# Shaping a minibinder against a bacterial phosphotransferase

The starting design is a 65-residue minibinder that meets its target, a bacterial phosphotransferase, with a helix and a strand. Its first helix lies against the target helix bearing L38, F41 and E42, while its second strand pairs, backbone to backbone, with the target stretch from V69 to L76. All structures and outcomes here come from computation, and none from experiment.

Target sequence: MCLLDEVTHWDDRSVVCVTNTHRDPANPLRRDGQLSALHAFEYGAQAAAVHGGLRARSAGATAPPGYLVALRDAHLHAMRLDDIDSPLHICASRLFGDGINTVYECRVSAGESLLANGRITIMPRT

Starting binder: MVRIRLILFVDEGKTRQEILRLIAEKVEPRIKSGDVELDVEIIPAWMASRREPVDSDDTEVFKIN

Computed backbone of the complex, before any changes:
């Protein structure tokens, strides 16, 4: 399931995506009609995957799918996403990769408000 | 600020969305009291027999089938 609507910017280090799918009542991540702010990290993980795909394609390759293996320094500044009236902006910035693990710093915001941030670690699926 | 540390042993085939949903279930009761700082390690279940027991004073450990 794809939660992101649009890539608005990317470069070698980062990607910015925008979406309104947090407001969709049919969003499959909702429980009892609510979308937990913890799912900001699914938005972040999908943005990181988009960035990895874009980087691989610019180098003439394809990116394998990845597993989430860690969240580090993850902060929630809101309880839920479904009641946020404005679009979400998702920024995923690649901090490093060692050929096995890749770490992205993720920030999810609406307007001027930071909703969630943290680091995700992705290991390629082999 | 509420600090939560989790170690999850996860069966092959669980999706990222399913893992995050379980994390949300553990975290949601606590975010009502303020901001949350969260660290999670996600480990394949087949590795559980190869790891030392966790010293879990402040770390919560779960197996997810």
């Amino acid at each position: 399931m794809c939660l992101l609507d649009e890539v608005t910017h990317w470069d070698d280090r980062s990607v910015v995506c925008v979406t309104n799918t947090h407001r969709d009542p049919a969003n499959p991540l909702r429980r009892d009609g609510q979308l937990s702010a913890l799912h900001a990290f699914e938005y972040g993980a999908q943005a990181a995957a988009v960035h990895g795909g874009l980087r691989a394609r610019s180098a003439g390759a394809t990116a394998p799918p990845g597993y989430l293996v860690a969240l580090r320094d993850a902060h929630l500044h809101a309880m839920r996403l479904d009641d946020i009236d404005s679009p979400l902006h998702i920024c995923a910035s690649r901090l490093f990769g060692d050929g096995i693990n890749t770490v992205y710093e993720c920030r999810v915001s609406a307007g001027e408000s930071l909703l969630a941030n943290g680091r995700i670690t992705i290991m390629p699926r082999t | 600020m509420v600090r939560i540390r989790l170690i999850l042993f996860v069966d092959e085939g669980k999706t990222r969305q399913e893992i995050l949903r379980l994390i949300a279930e553990k975290v949601e009761p606590r975010i009502k009291s303020g901001d949350v700082e969260l660290d999670v390690e996600i480990i394949p279940a087949w590795m559980a027999s190869r790891r030392e027991p966790v010293d879990s004073d402040d770390t919560e450990v779960f197996k997810i089938n």

Each round makes substitutions in the parent sequence, the best binder so far, and is judged against it.

## Round 1

Binder L20 nestles among target L38, F41, E42 and L68, I23 and A24 touch target L38, and R21 only grazes the surface. Is L20I/R21I/I23M/A24F a stronger binder or a weaker one?

Far weaker, by prediction. F24 spreads over target S36, L38 and H39, but I20 loses target L38 and F41. The helix probably sits less well.

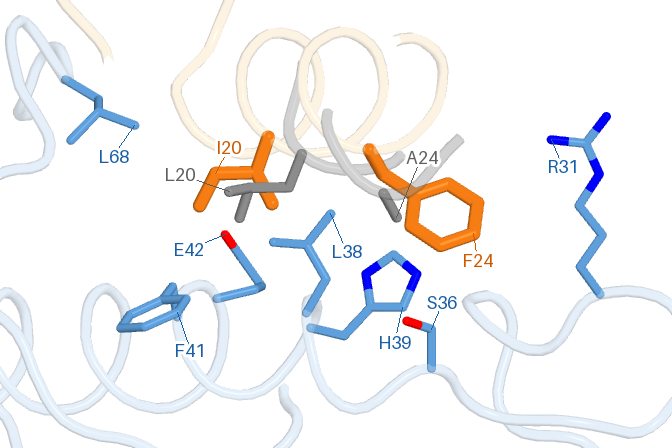
L20I and A24F near target L38, H39 and F41, with old side chains gray, new ones orange and target residues blue. Each close-up shows one of several predicted models, with close polar atoms joined by dashes; some don't hold up in repeat predictions, and the text doesn't count them.

## Round 2

Binder E28 hydrogen-bonds to target S36, and V40 rests on target L71 while its backbone bonds to L71 and R72. Is E28P/V40I worth synthesizing for tighter binding?

No, predicted binding is far worse. I40 keeps valine's contacts, but P28 loses the hydrogen bond. Proline may distort the helix, or isoleucine may crowd the strand.

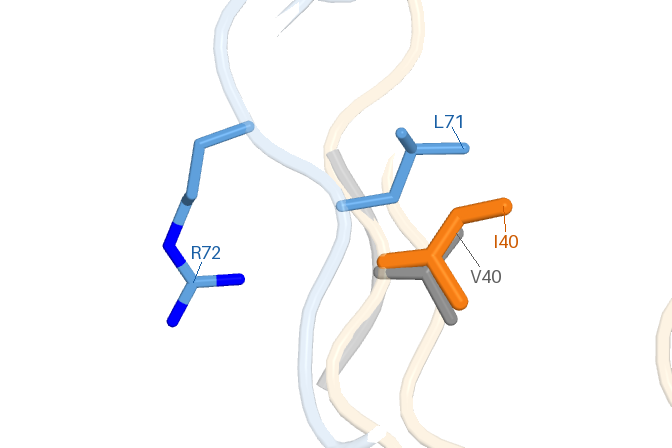
V40I beside target L71 and R72.

## Round 3

Binder E41 skims target V69 and R72, while I42 lies against target L68 and V69. If we introduce E41L/I42L, does binding go down?

Yes, it is predicted to drop. The contacts hardly change and offer no explanation, though leucine generally favors strands less than isoleucine does.

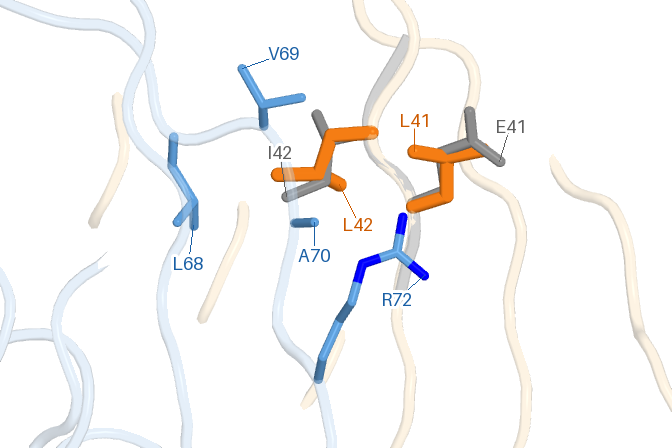
E41L and I42L beside target L68, V69, A70 and R72.

## Round 4

Binder D39 touches target R72 and hydrogen-bonds to the backbone of target D73, while L20 fills its patch by target F41. Does L20M/D39K bind more strongly or more weakly?

More weakly, in the model. M20 loses target E42 and L68, and K39 gives up the hydrogen bond while setting a positive charge near target R72. Either could be costly.

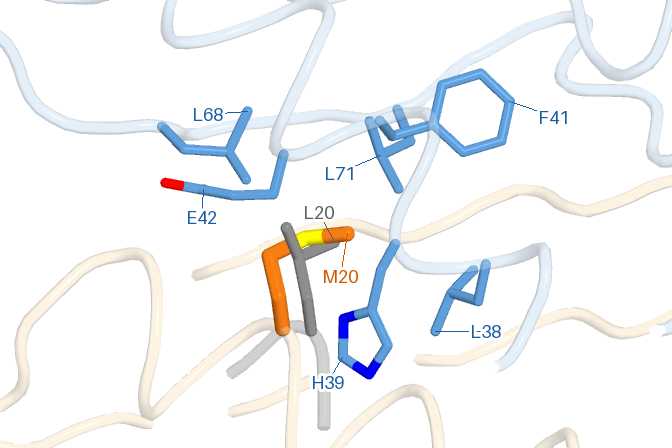
L20M among target L38, F41, E42 and L68.

## Round 5

Would L20V/R21M be worth making, given that it changes the well-enclosed binder L20 and the lightly engaged R21?

No, it is expected to bind worse. M21 gains contact with target L29, R31 and H39, but V20 loses target L38, F41 and L68. Valine seems too short for that hydrophobic patch.

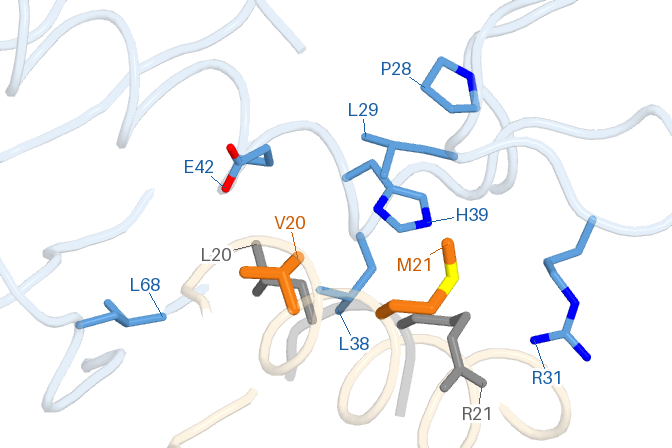
L20V and R21M near target L29, R31, L38 and H39.

## Round 6

Binder D35 brushes target L76 and H77, and D39 sits by target R72 and D73. Does D35I/D39W lower binding?

Yes, computed binding falls. I35 stays peripheral, and W39 leans on both neighbors without aspartate's hydrogen bond. Bulk apparently does not replace that polar link.

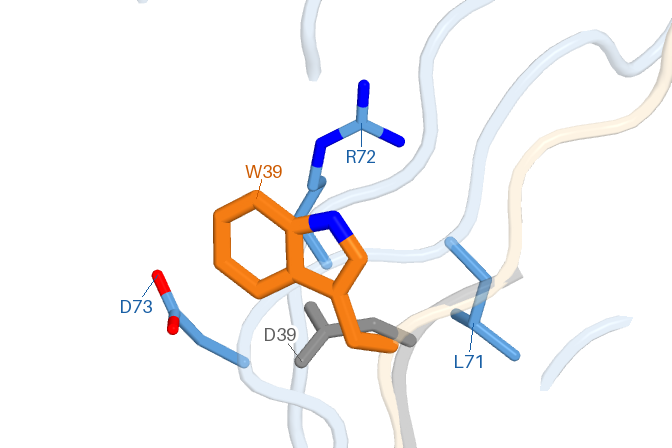
D39W beside target R72 and D73.

## Round 7

Binder D39 and V40 hold the strand against target L71, R72 and D73. Which describes D39R/V40F, stronger or weaker?

The prediction is far weaker, and no reliable bound arrangement emerges. Arginine may repel target R72 and phenylalanine may obstruct strand pairing, but there are no contacts to check.

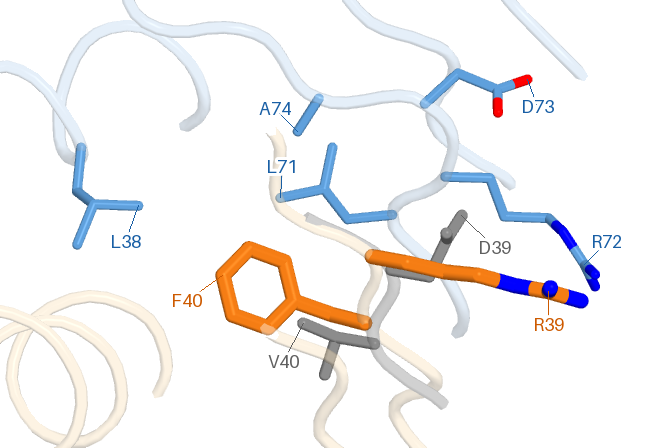
D39R and V40F near target L71, R72, D73 and A74.

## Round 8

Binder R21 grazes target R31 and H39, and V27 just reaches target L76. Does R21Q/V27I merit synthesis?

Yes, predicted binding improves, and this becomes the parent sequence. Q21 rests against target R31 and hydrogen-bonds to H39, while I27 remains marginal. A neutral amide plausibly suits a spot beside arginine better than another positive charge. The gain comes despite losing the binder E25 salt bridge to target R31 and the E28 bond to target S36.

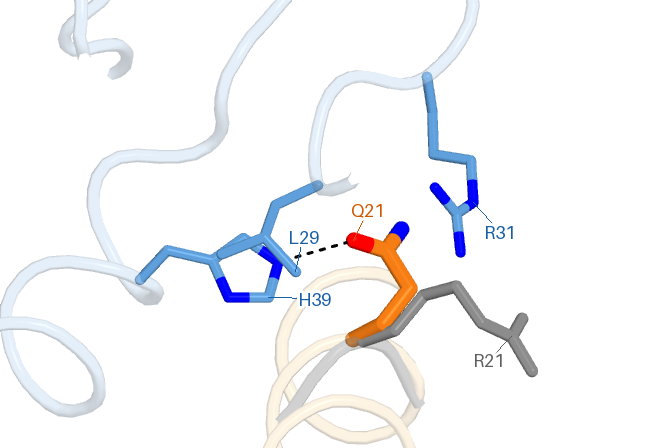
R21Q beside target L29, R31 and H39.

## Round 9

Binder R16 forms a salt bridge with target E42, and Q17 hydrogen-bonds to that same residue. L20 occupies its patch, and D35 is peripheral. Does binding drop with R16Y/Q17N/L20I/D35P?

Yes, steeply, in the prediction. Y16 trades the salt bridge for a bond to the target G66 backbone, while I20 loses target F41, E42 and L68. Poor fit at position 20 is a recurring suspect, though it is not isolated.

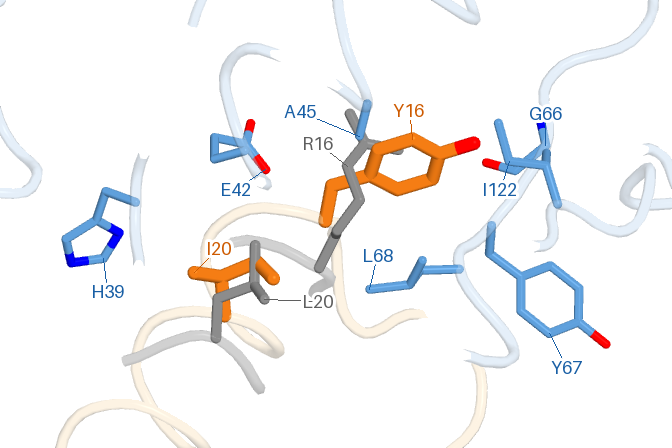
R16Y and L20I near target E42, G66, Y67 and L68.

## Round 10

Binder V40 and I42 make backbone bonds to target L71 and V69, respectively. Is V40P/I42V the stronger binder or the weaker?

Far weaker by computation, with no trustworthy placement on the target. Proline lacks a backbone amide hydrogen, so it probably interrupts the strand pairing.

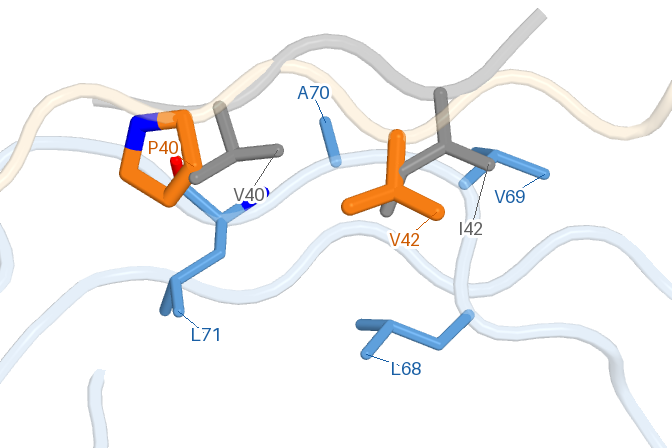
V40P and I42V alongside target L68, V69, A70 and L71.

## Round 11

Binder Q17 hydrogen-bonds to target E42, and I42 covers target L68 and V69. Should we synthesize Q17E/I42A?

No, it is predicted to bind worse. E17 swaps the hydrogen bond for a like charge near target E42, and A42 keeps its backbone bond but loses the side-chain packing. Both may contribute.

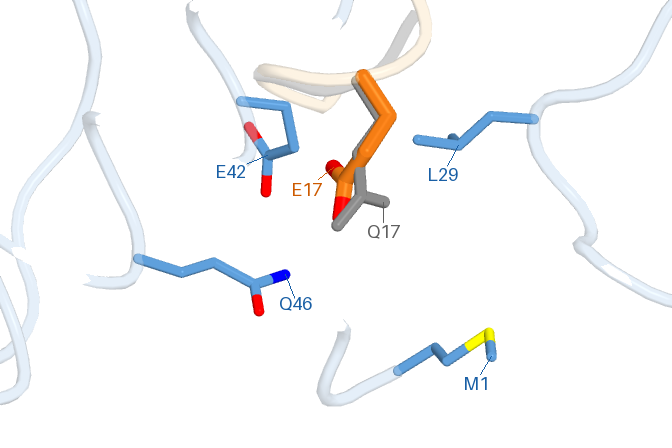
Q17E near target M1, L29, E42 and Q46.

## Round 12

Binder R16 and Q17 engage target E42, I31 touches target M79, and A45 has no lasting contact. Does R16D/Q17A/I31Q/A45L bring binding down?

No, predicted binding goes up, giving a new parent sequence. D16 lies against target Y67 and L68 and hydrogen-bonds to the L68 backbone. Q31 retains target M79 and adds a bond to the A78 backbone. A17 still touches target E42, and L45 stays clear. The new bonds may outweigh the lost salt bridge and the like charges of D16 and target E42, but no single substitution can take the credit.

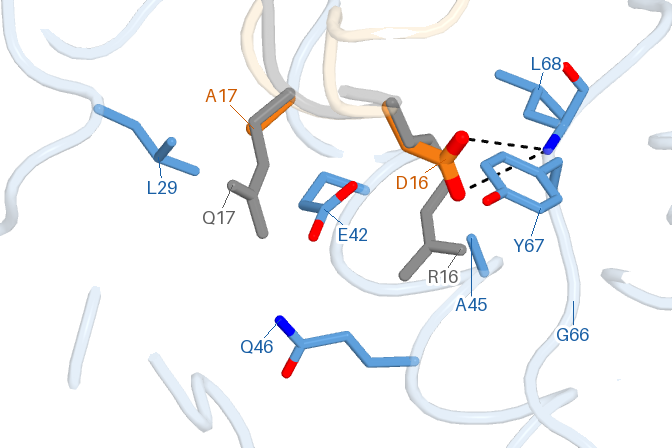
R16D and Q17A near target E42, Y67 and L68.

## Round 13

Binder Q21 bonds to target H39, E37 sits by target D73 and H75, and L22 and S33 have no steady partner. Is Q21R/L22F/S33R/E37K stronger or weaker?

Neither: predicted binding is about equal, so the parent sequence stays. K37 gains a salt bridge with target D73, while R21 exchanges its H39 bond for bonds to the backbone of target P28 and L29. Gains and losses may cancel.

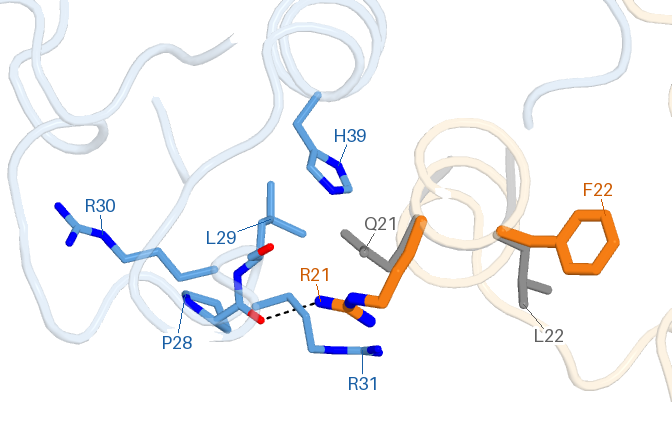
Q21R and L22F near target P28, L29, R31 and H39.

## Round 14

Binder D35 now has no steady contact, while I42 still lies on target L68 and V69. Is D35R/I42W worth making?

No, modelled binding is worse. R35 stays clear, and W42 reaches across target L68 to L71, but binder D16 loses target Y67 and L20 loses target F41. The large ring may nudge the helix away.

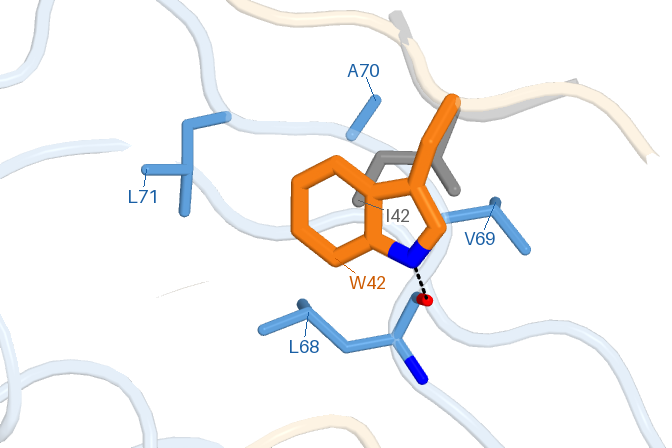
I42W against target L68, V69, A70 and L71.

## Round 15

Binder E37, L38, D39 and E41 run along the target strand, with the backbone of binder L38 bonded to target A74. Does E37K/L38A/D39N/E41I reduce binding?

Yes, the predicted binding drops. A38 keeps its backbone pairing and N39 still bonds to target D73, but N39 loses target R72, as does the binder V40 backbone. K37 forms no salt bridge this time. Aspartate's charge may help hold that arginine.

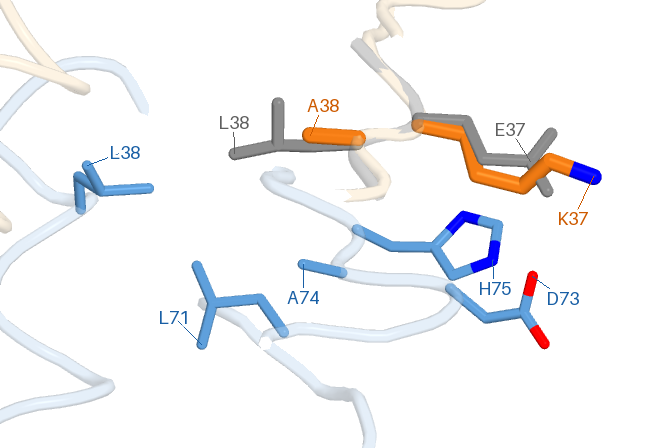
E37K and L38A near target L71, D73, A74 and H75.

## Round 16

Neither binder S33 nor R51 stays in touch with the target. Is S33R/R51V stronger or weaker?

Neither: it is predicted to bind about equally, and is not carried forward. Both new residues also stay off the interface, which probably explains it.

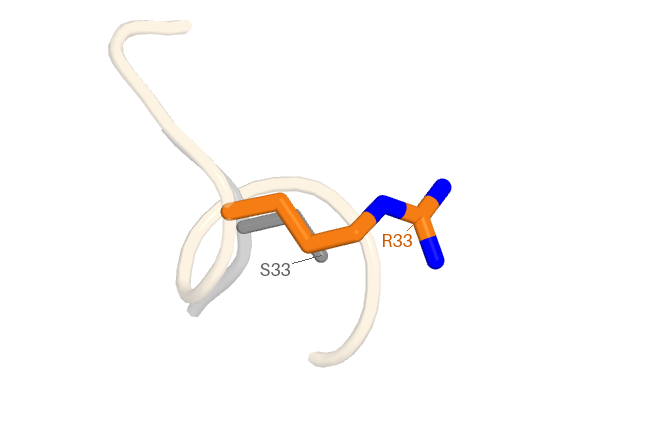
S33R, with no target residue close enough to be drawn.

## What this target wants

The best design is the one from round 12, carrying R16D/Q17A/R21Q/V27I/I31Q/A45L. Its modelled interface is confident, and its predicted binding is far better than that of the start.

Final binder: MVRIRLILFVDEGKTDAEILQLIAEKIEPRQKSGDVELDVEIIPLWMASRREPVDSDDTEVFKIN

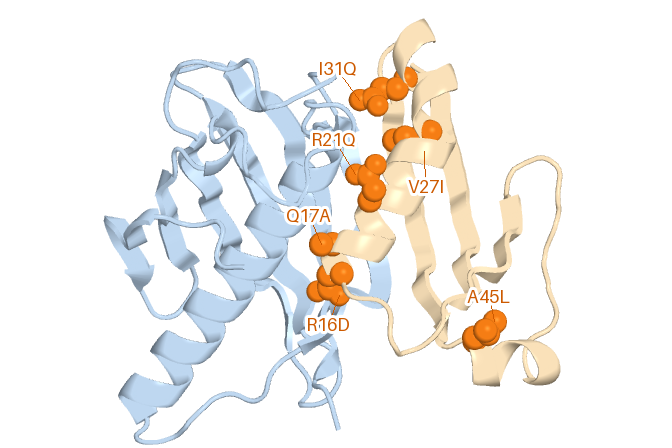
The final complex, with the target pale blue, the binder pale orange and side chains that differ from the start as orange spheres.

Since substitutions always came in groups, preferences at single positions are inferences. On the binder's helix, the predictions favor leucine at 20, spanning target L38, F41, E42 and L68. Around it they favor polar side chains that hydrogen-bond: aspartate at 16 to the target L68 backbone, glutamine at 21 to target H39, and glutamine at 31 to the target A78 backbone. Small alanine serves at 17.

On the binder's strand, they favor unbroken backbone pairing through positions 38, 40 and 42, with aspartate at 39 beside target R72, valine at 40 against target L71, and isoleucine at 42 over target L68 and V69. Every variant that altered binder 20, 39, 40 or 42 fared worse. The predictions argue against proline in the paired strand, aromatic bulk or positive charge at 39, and larger or smaller side chains at 40 and 42, even when the substitution adds contacts.